Client: What is the target, and where does the antibody sit on it?

Consultant: It is a four helix bundle protein from Gammaproteobacteria. The site is mostly helical and mixes acidic, basic and hydrophobic side chains.

Client: Here is the target sequence: MYYERLDVWKRSFQLSLLVYRSFYLLKDFSLKDQMCRCSVSIPSNIAEGYERFSKKERAHFLSIAKGSIGELKTQVMLAFELGYLHKENYLLITNECEEIGKMLGKLMYLHKNN

And here is the starting antibody Fv: VH: QVQLQESGPGLVKPSETLSLTCTVSGFSLIDYFNHWVRQAPGKGLEWLGVIDSEGDTAYNTPFTSRLTISVDTSKNQFSLKLSSVTAADTAVYYCARDDSTGLLHWGQGTLVTVSS VL: EIVLTQSPDFQSVTPKEKVTITCRASQSDVSDLHWYQQKPDQSPKLLIKHTSKLASGIPSRFSGSGSGTDFTLTINSLEAEDAATYYCQQDELPLLTFGQGTKLEIK

Computed backbone of the complex, before any changes:
Amino acid sequence: MYYERLDVWKRSFQLSLLVYRSFYLLKDFSLKDQMCRCSVSIPSNIAEGYERFSKKERAHFLSIAKGSIGELKTQVMLAFELGYLHKENYLLITNECEEIGKMLGKLMYLHKNN
Amino acid sequence: QVQLQESGPGLVKPSETLSLTCTVSGFSLIDYFNHWVRQAPGKGLEWLGVIDSEGDTAYNTPFTSRLTISVDTSKNQFSLKLSSVTAADTAVYYCARDDSTGLLHWGQGTLVTVSS
Amino acid sequence: EIVLTQSPDFQSVTPKEKVTITCRASQSDVSDLHWYQQKPDQSPKLLIKHTSKLASGIPSRFSGSGSGTDFTLTINSLEAEDAATYYCQQDELPLLTFGQGTKLEIK
């Protein structure tokens, strides 16, 4: 599929794996479940957007993915403040959220204005 | 290994169209945002515009009426055309790749002189 | 539209000195700023990404900081090879803006 070749999809897919691996043993099941579902939503909405023929509809799904990036970053910040996550993994996840979010923002802008 | 290379005529007459091509290797254009940046002799860097793999563009405001950026993913190339050039368009032209971590990879630059 | 103003435009410096270059944004709602080094007759080279993160292969004597409208590039213990022009750059999704540049020369 075309979207599987996109850097934004590949990185968001790897981010989901990183979230699952980072929180696999977490006993706070409510927060773990929220973070894991949110992380999957990012590559899933990118994929759905690129399976649509309209750039307007694609931008809409990219907007949903970008919203999930903000949600995930917030939840990971909470996990860090609660002592659930070491600083190294916290920075790895939150830095990737920021970069993927910027990439999504650029795609949304370009699709809306063309 | 990621590489970008500018090519095109080094001399263009006033009122004509400046045309450059960036050929990329070590990556597919489909994955990235690709930029043109220029630098007049002794001056600072000036961003011209960006293109994605599907040909969607955004241009720096002063250039919107004169600038066209295009992409040919089958050749791993993206191109610049700047119409109605004057001496003020004399510059080194760079292509660069953006993956949301800044412009990490740049071409070597090519000087284009606008002169009669 | 954001304007980036660097200070100083030019500085003559002695090796081993600490050097500070500033970049001021005309608006405070952009937090992402990059720094580039350009040596004579060379392409720009990414030094600092995302305000404070060193790009791959960049010596630790380079550092970046700042937030809001005020950003700083610092070179601790300047070396002769650091004679170059330095540019700040921001991304206003996807529009890019460069500062006017700061030229460092070695005494």

Consultant: Residues are numbered sequentially along each chain, not by an antibody scheme. Every structure and outcome we discuss is computed, not measured.

Client: The first step is heavy T101M with light K53R. Does it improve binding over the start?

Consultant: Yes, predicted binding improves, making this the reference, the best design so far, on which further substitutions are made. In CDR-H3, Thr101 touches only target Glu99, while the longer methionine also reaches Glu98 and Lys102. In CDR-L2, arginine trades lysine's hydrogen bond to target Asn95 for packing there and salt bridges to Glu98 and Glu99. Either substitution could account for the gain.

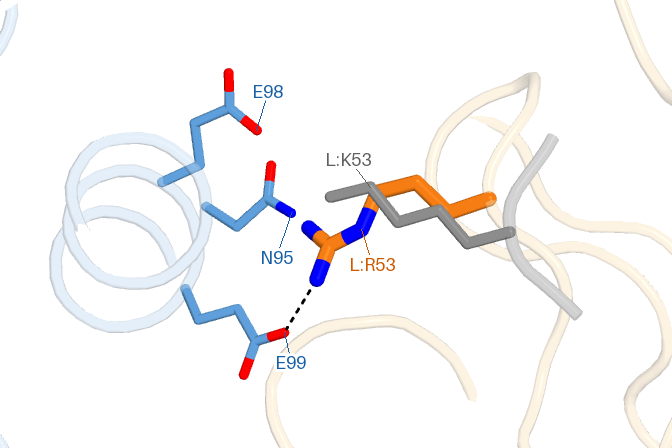
Light K53R beside target Asn95, Glu98 and Glu99, with the old side chain gray, the new one orange and target residues blue. Only one of the repeated predictions is pictured each time, with dashes for its possible hydrogen bonds; the discussion ignores those that don't recur across predictions.

Client: What would you expect heavy Y32L/F33Y/T57R/S100N to do to binding?

Consultant: Probably weaken it, so the reference stays. Tyr33 in CDR-H1 loses phenylalanine's contact with target Leu107, and heavy Asn100 loses serine's backbone hydrogen bond to target Lys106. Either loss may matter. Heavy Leu32 gives up only a marginal contact, and Arg57 keeps the backbone bond to target Asn114.

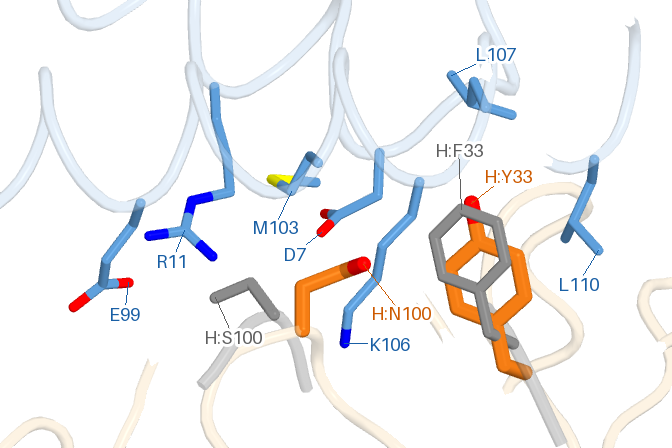
Heavy F33Y/S100N near target Met103, Lys106, Leu107 and Leu110.

Client: Does light D32W/P94W improve affinity?

Consultant: No, predicted affinity drops sharply. Trp32 in CDR-L1 forfeits aspartate's salt bridge to target Lys102. Trp94 in CDR-L3 adds contacts with target Lys106 and Leu110, but heavy Ser100 loses its bond to that lysine. The bulky rings may displace CDR-H3.

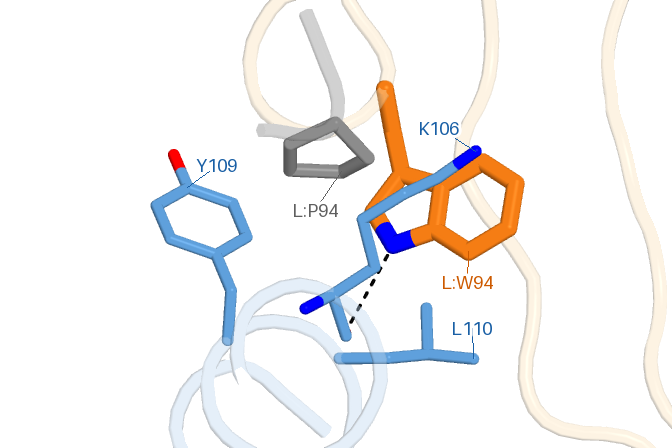
Light P94W beside target Lys106, Tyr109 and Leu110.

Client: Compared with the reference, does heavy D56N with light L95G bind better?

Consultant: No, modelled binding is on a par, and neither is kept. Asn56 in CDR-H2 replaces a salt bridge to target Lys55 with a hydrogen bond, suggesting that the charge is dispensable. Light position 95 has no stable target contact either way.

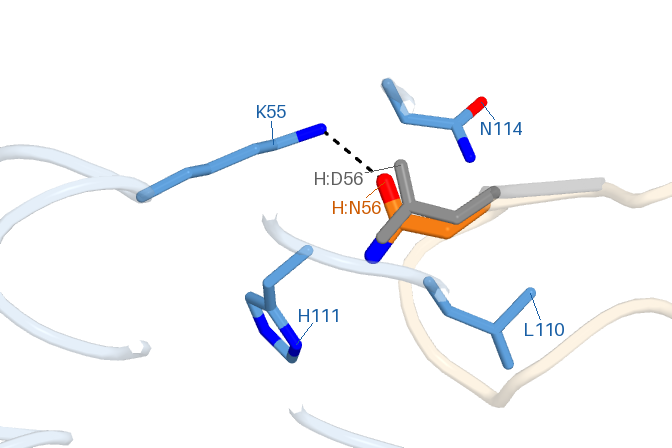
Heavy D56N with target Lys55, Leu110, His111 and Asn114.

Client: What should heavy M101V with light P94V do to binding strength?

Consultant: Probably weaken it. The shorter heavy Val101 no longer reaches target Glu98 or Lys102, and heavy Ser100 loses its backbone bond. Light Val94 gains packing against target Lys106 and Leu110, apparently too little to compensate.

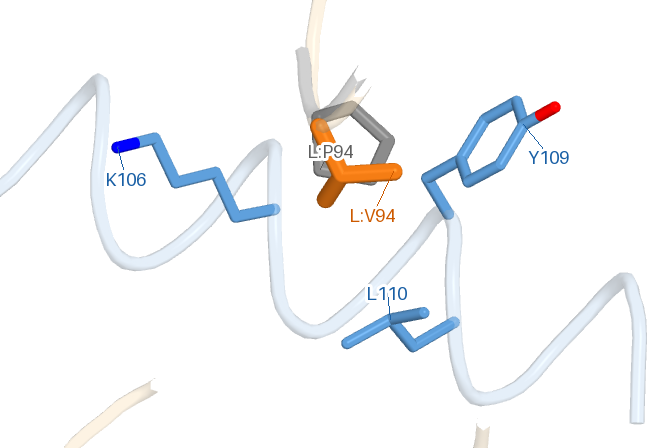
Light P94V beside target Lys106, Tyr109 and Leu110.

Client: Is affinity higher with heavy Y32M/S53I?

Consultant: No, computed affinity is steady, and the reference stands. Heavy position 32 loses a glancing contact with target Asp7, and heavy 53 only grazes target Tyr2 before and after, so little changes.

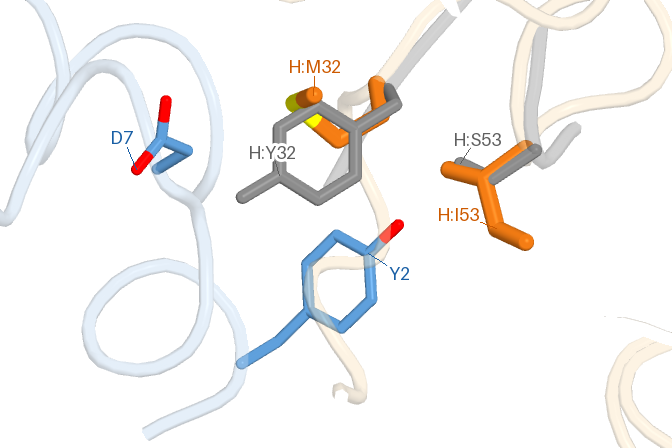
Heavy Y32M/S53I near target Tyr2 and Asp7.

Client: Does heavy F33Y/D52G with light R53K/P94H bind better than the reference?

Consultant: No, predicted binding declines steeply. The original residues touch target Leu107, Tyr109, Leu110 and the two glutamates, among others. The variant cannot be placed reliably, so contacts cannot tell us which substitution is responsible.

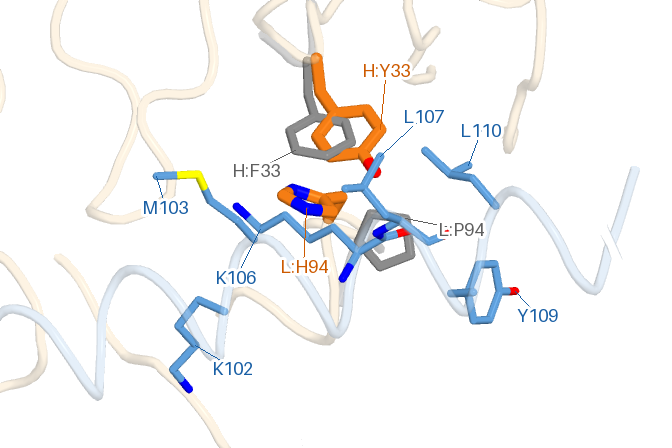
Heavy F33Y and light P94H, laid onto the earlier design's pose, near target Lys106, Leu107, Tyr109 and Leu110.

Client: What do you expect from heavy Y32N/F33E/D52N/D56W?

Consultant: Probably much weaker binding. Its bound position is uncertain, so I can only infer a cause. Heavy Glu33 would put a charge where phenylalanine meets target Leu107 and Leu110, and heavy Trp56 would bring bulk where aspartate pairs with target Lys55.

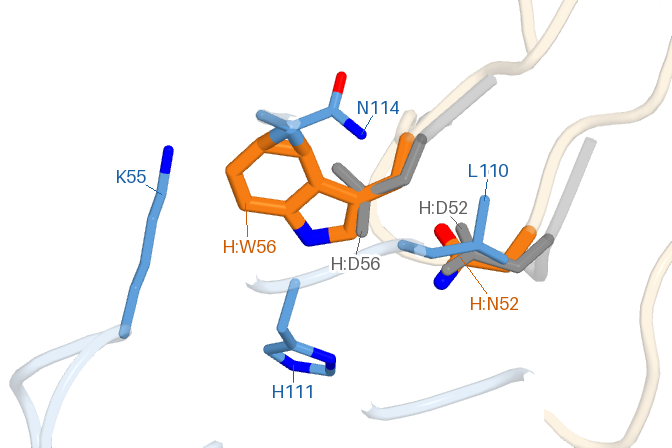
Heavy D52N/D56W with target Lys55, Leu110, His111 and Asn114.

Client: Does heavy D31S/D56N improve affinity?

Consultant: Yes, predicted affinity improves, and this becomes the reference. In CDR-H1, Asp31 only brushes target Leu6 and Asp7, whereas serine hydrogen bonds to the backbone of target Arg5 and may relieve repulsion from Asp7. Heavy Asn56 again bonds to target Lys55. Since D56N changes little in its earlier pairing, D31S is the likelier contributor, though it is not tested alone.

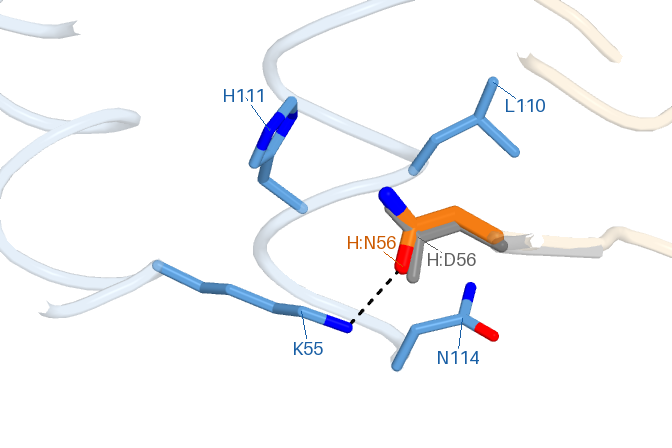
Heavy D56N beside target Lys55, Leu110, His111 and Asn114.

Client: Against that reference, does heavy Y32T/S53G/D99E with light D32N bind better?

Consultant: Yes, modelled binding improves, and all four carry forward. Target Asp7, still touching heavy position 32, gains a salt bridge from heavy Arg97 and a backbone-to-backbone hydrogen bond from heavy Ser31, which releases target Arg5. That may outweigh two losses: heavy Gly53 drops the hydrogen bond to target Tyr2, and light Asn32 touches target Lys102 without a salt bridge. Heavy Glu99 stays peripheral.

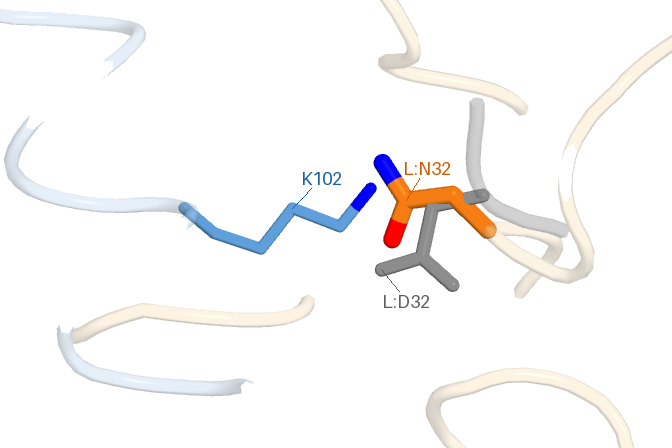
Light D32N beside target Lys102.

Client: What would heavy G53M/S100L/M101H with light R53H do to binding?

Consultant: Probably weaken it greatly. This step replaces three residues that meet target Glu99, including light Arg53 with its salt bridge. No dependable structure emerges, so the cause remains open.

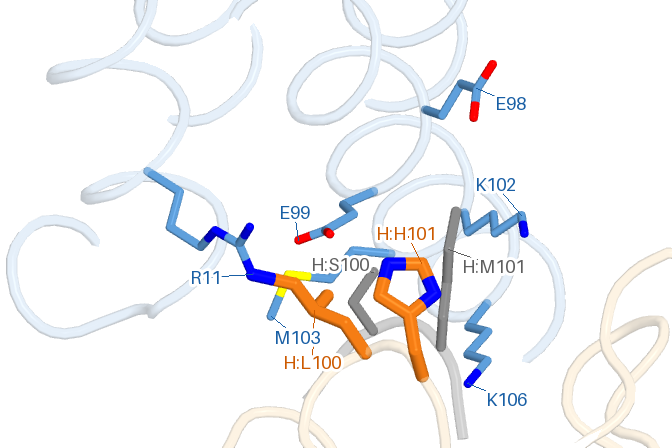
Heavy S100L/M101H near target Glu98, Glu99, Lys102, Met103 and Lys106.

Client: Does heavy D52N/N56T/R97P/M101L raise affinity?

Consultant: No, computed affinity falls a long way. Proline cannot form heavy Arg97's salt bridge to target Asp7 and might distort CDR-H3. That is conjecture, since the variant has no trustworthy placement and the other three substitutions also alter contact residues.

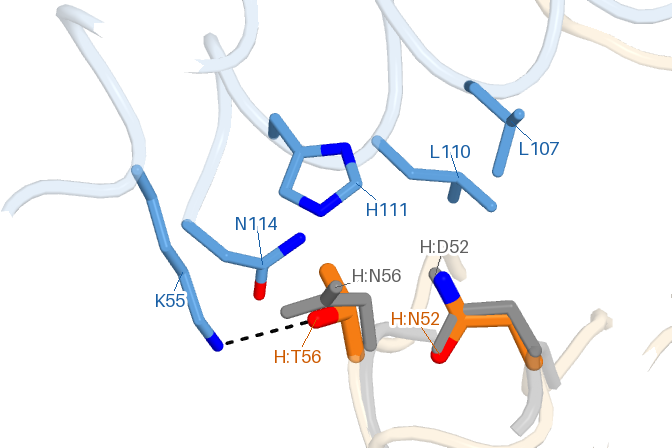
Heavy D52N/N56T near target Lys55, Leu107, Leu110 and Asn114.

Client: Is binding better than the reference with heavy S100G and light A55L?

Consultant: No, predicted binding is on a par, so neither is adopted. Heavy Gly100 loses packing against target Glu99 and Met103 but retains the backbone bond to Lys106, suggesting that the backbone matters more here than the side chain. Light position 55 makes no lasting target contact in either form.

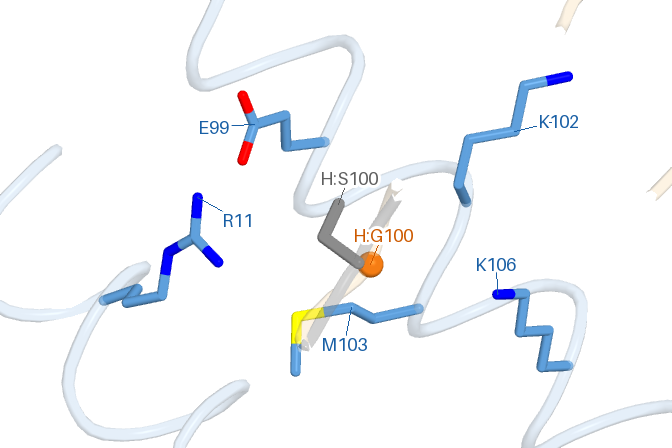
Heavy S100G with target Arg11, Glu99, Met103 and Lys106.

Client: What effect would you expect from heavy T57L with light R53H?

Consultant: Probably weaker binding. Light His53, shorter than arginine and mostly neutral, loses the salt bridge to target Glu99. Heavy Leu57 keeps the backbone bond to target Asn114, which points toward the histidine, although CDR-H1 also loses contacts with target Asp7.

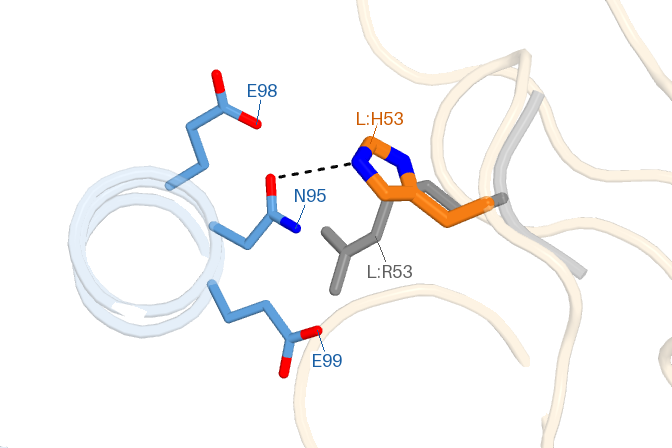
Light R53H beside target Asn95, Glu98 and Glu99.

Client: Does heavy F33Y/E99M improve affinity?

Consultant: No, predicted affinity drops. Heavy Tyr33 keeps target Lys106 and Leu107 but loses Met103 and Leu110, perhaps because its hydroxyl fits this hydrophobic patch poorly. Heavy Met99 remains marginal, and heavy Ser100 loses its backbone bond.

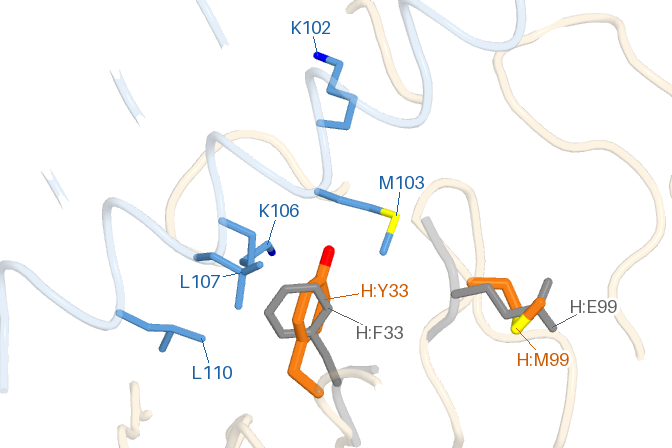
Heavy F33Y/E99M near target Met103, Lys106, Leu107 and Leu110.

Client: Which design is best overall?

Consultant: The one carrying heavy D31S/Y32T/S53G/D56N/D99E/T101M and light D32N/K53R. It is predicted to bind far better than the start, with a confidently modelled interface.

Its sequence is: VH: QVQLQESGPGLVKPSETLSLTCTVSGFSLISTFNHWVRQAPGKGLEWLGVIDGEGNTAYNTPFTSRLTISVDTSKNQFSLKLSSVTAADTAVYYCARDESMGLLHWGQGTLVTVSS VL: EIVLTQSPDFQSVTPKEKVTITCRASQSDVSNLHWYQQKPDQSPKLLIKHTSRLASGIPSRFSGSGSGTDFTLTINSLEAEDAATYYCQQDELPLLTFGQGTKLEIK

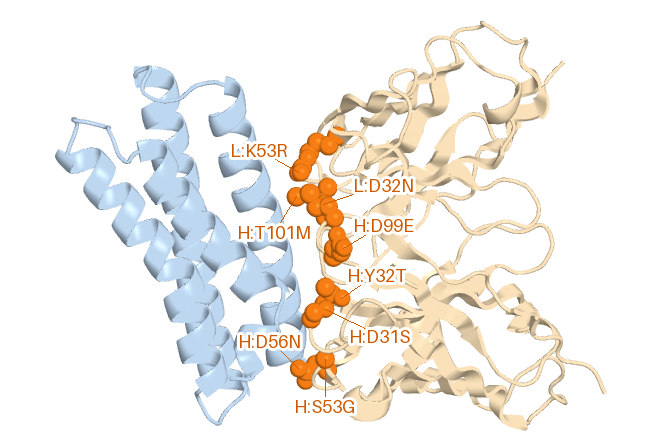
The whole final complex, with the target pale blue, the binder pale orange and side chains that differ from the start as orange spheres.

Client: So what does this target want from a binder?

Consultant: The predictions favor a hydrophobic center with polar partners around it. Heavy Phe33 lies against target Met103, Leu107 and Leu110. Target Lys106 takes salt bridges from heavy Asp98 and light Asp91, plus a backbone bond from a small residue at heavy 100. Target Glu98 and Glu99 suit a long methionine at heavy 101 and nearby positive charge from light Arg53 and Lys49. Target Asp7 pairs with heavy Arg97 and small neutral residues at heavy 31 and 32. Heavy Glu54 bridges to target Arg58, while target Lys55 accepts aspartate or asparagine at heavy 56.

The predictions disfavor designs with tyrosine or glutamate at heavy 33, larger residues at heavy 100, replacements for heavy Met101 or light Arg53, or paired tryptophans at light 32 and 94. Because the substitutions come in groups, each of these preferences is an inference.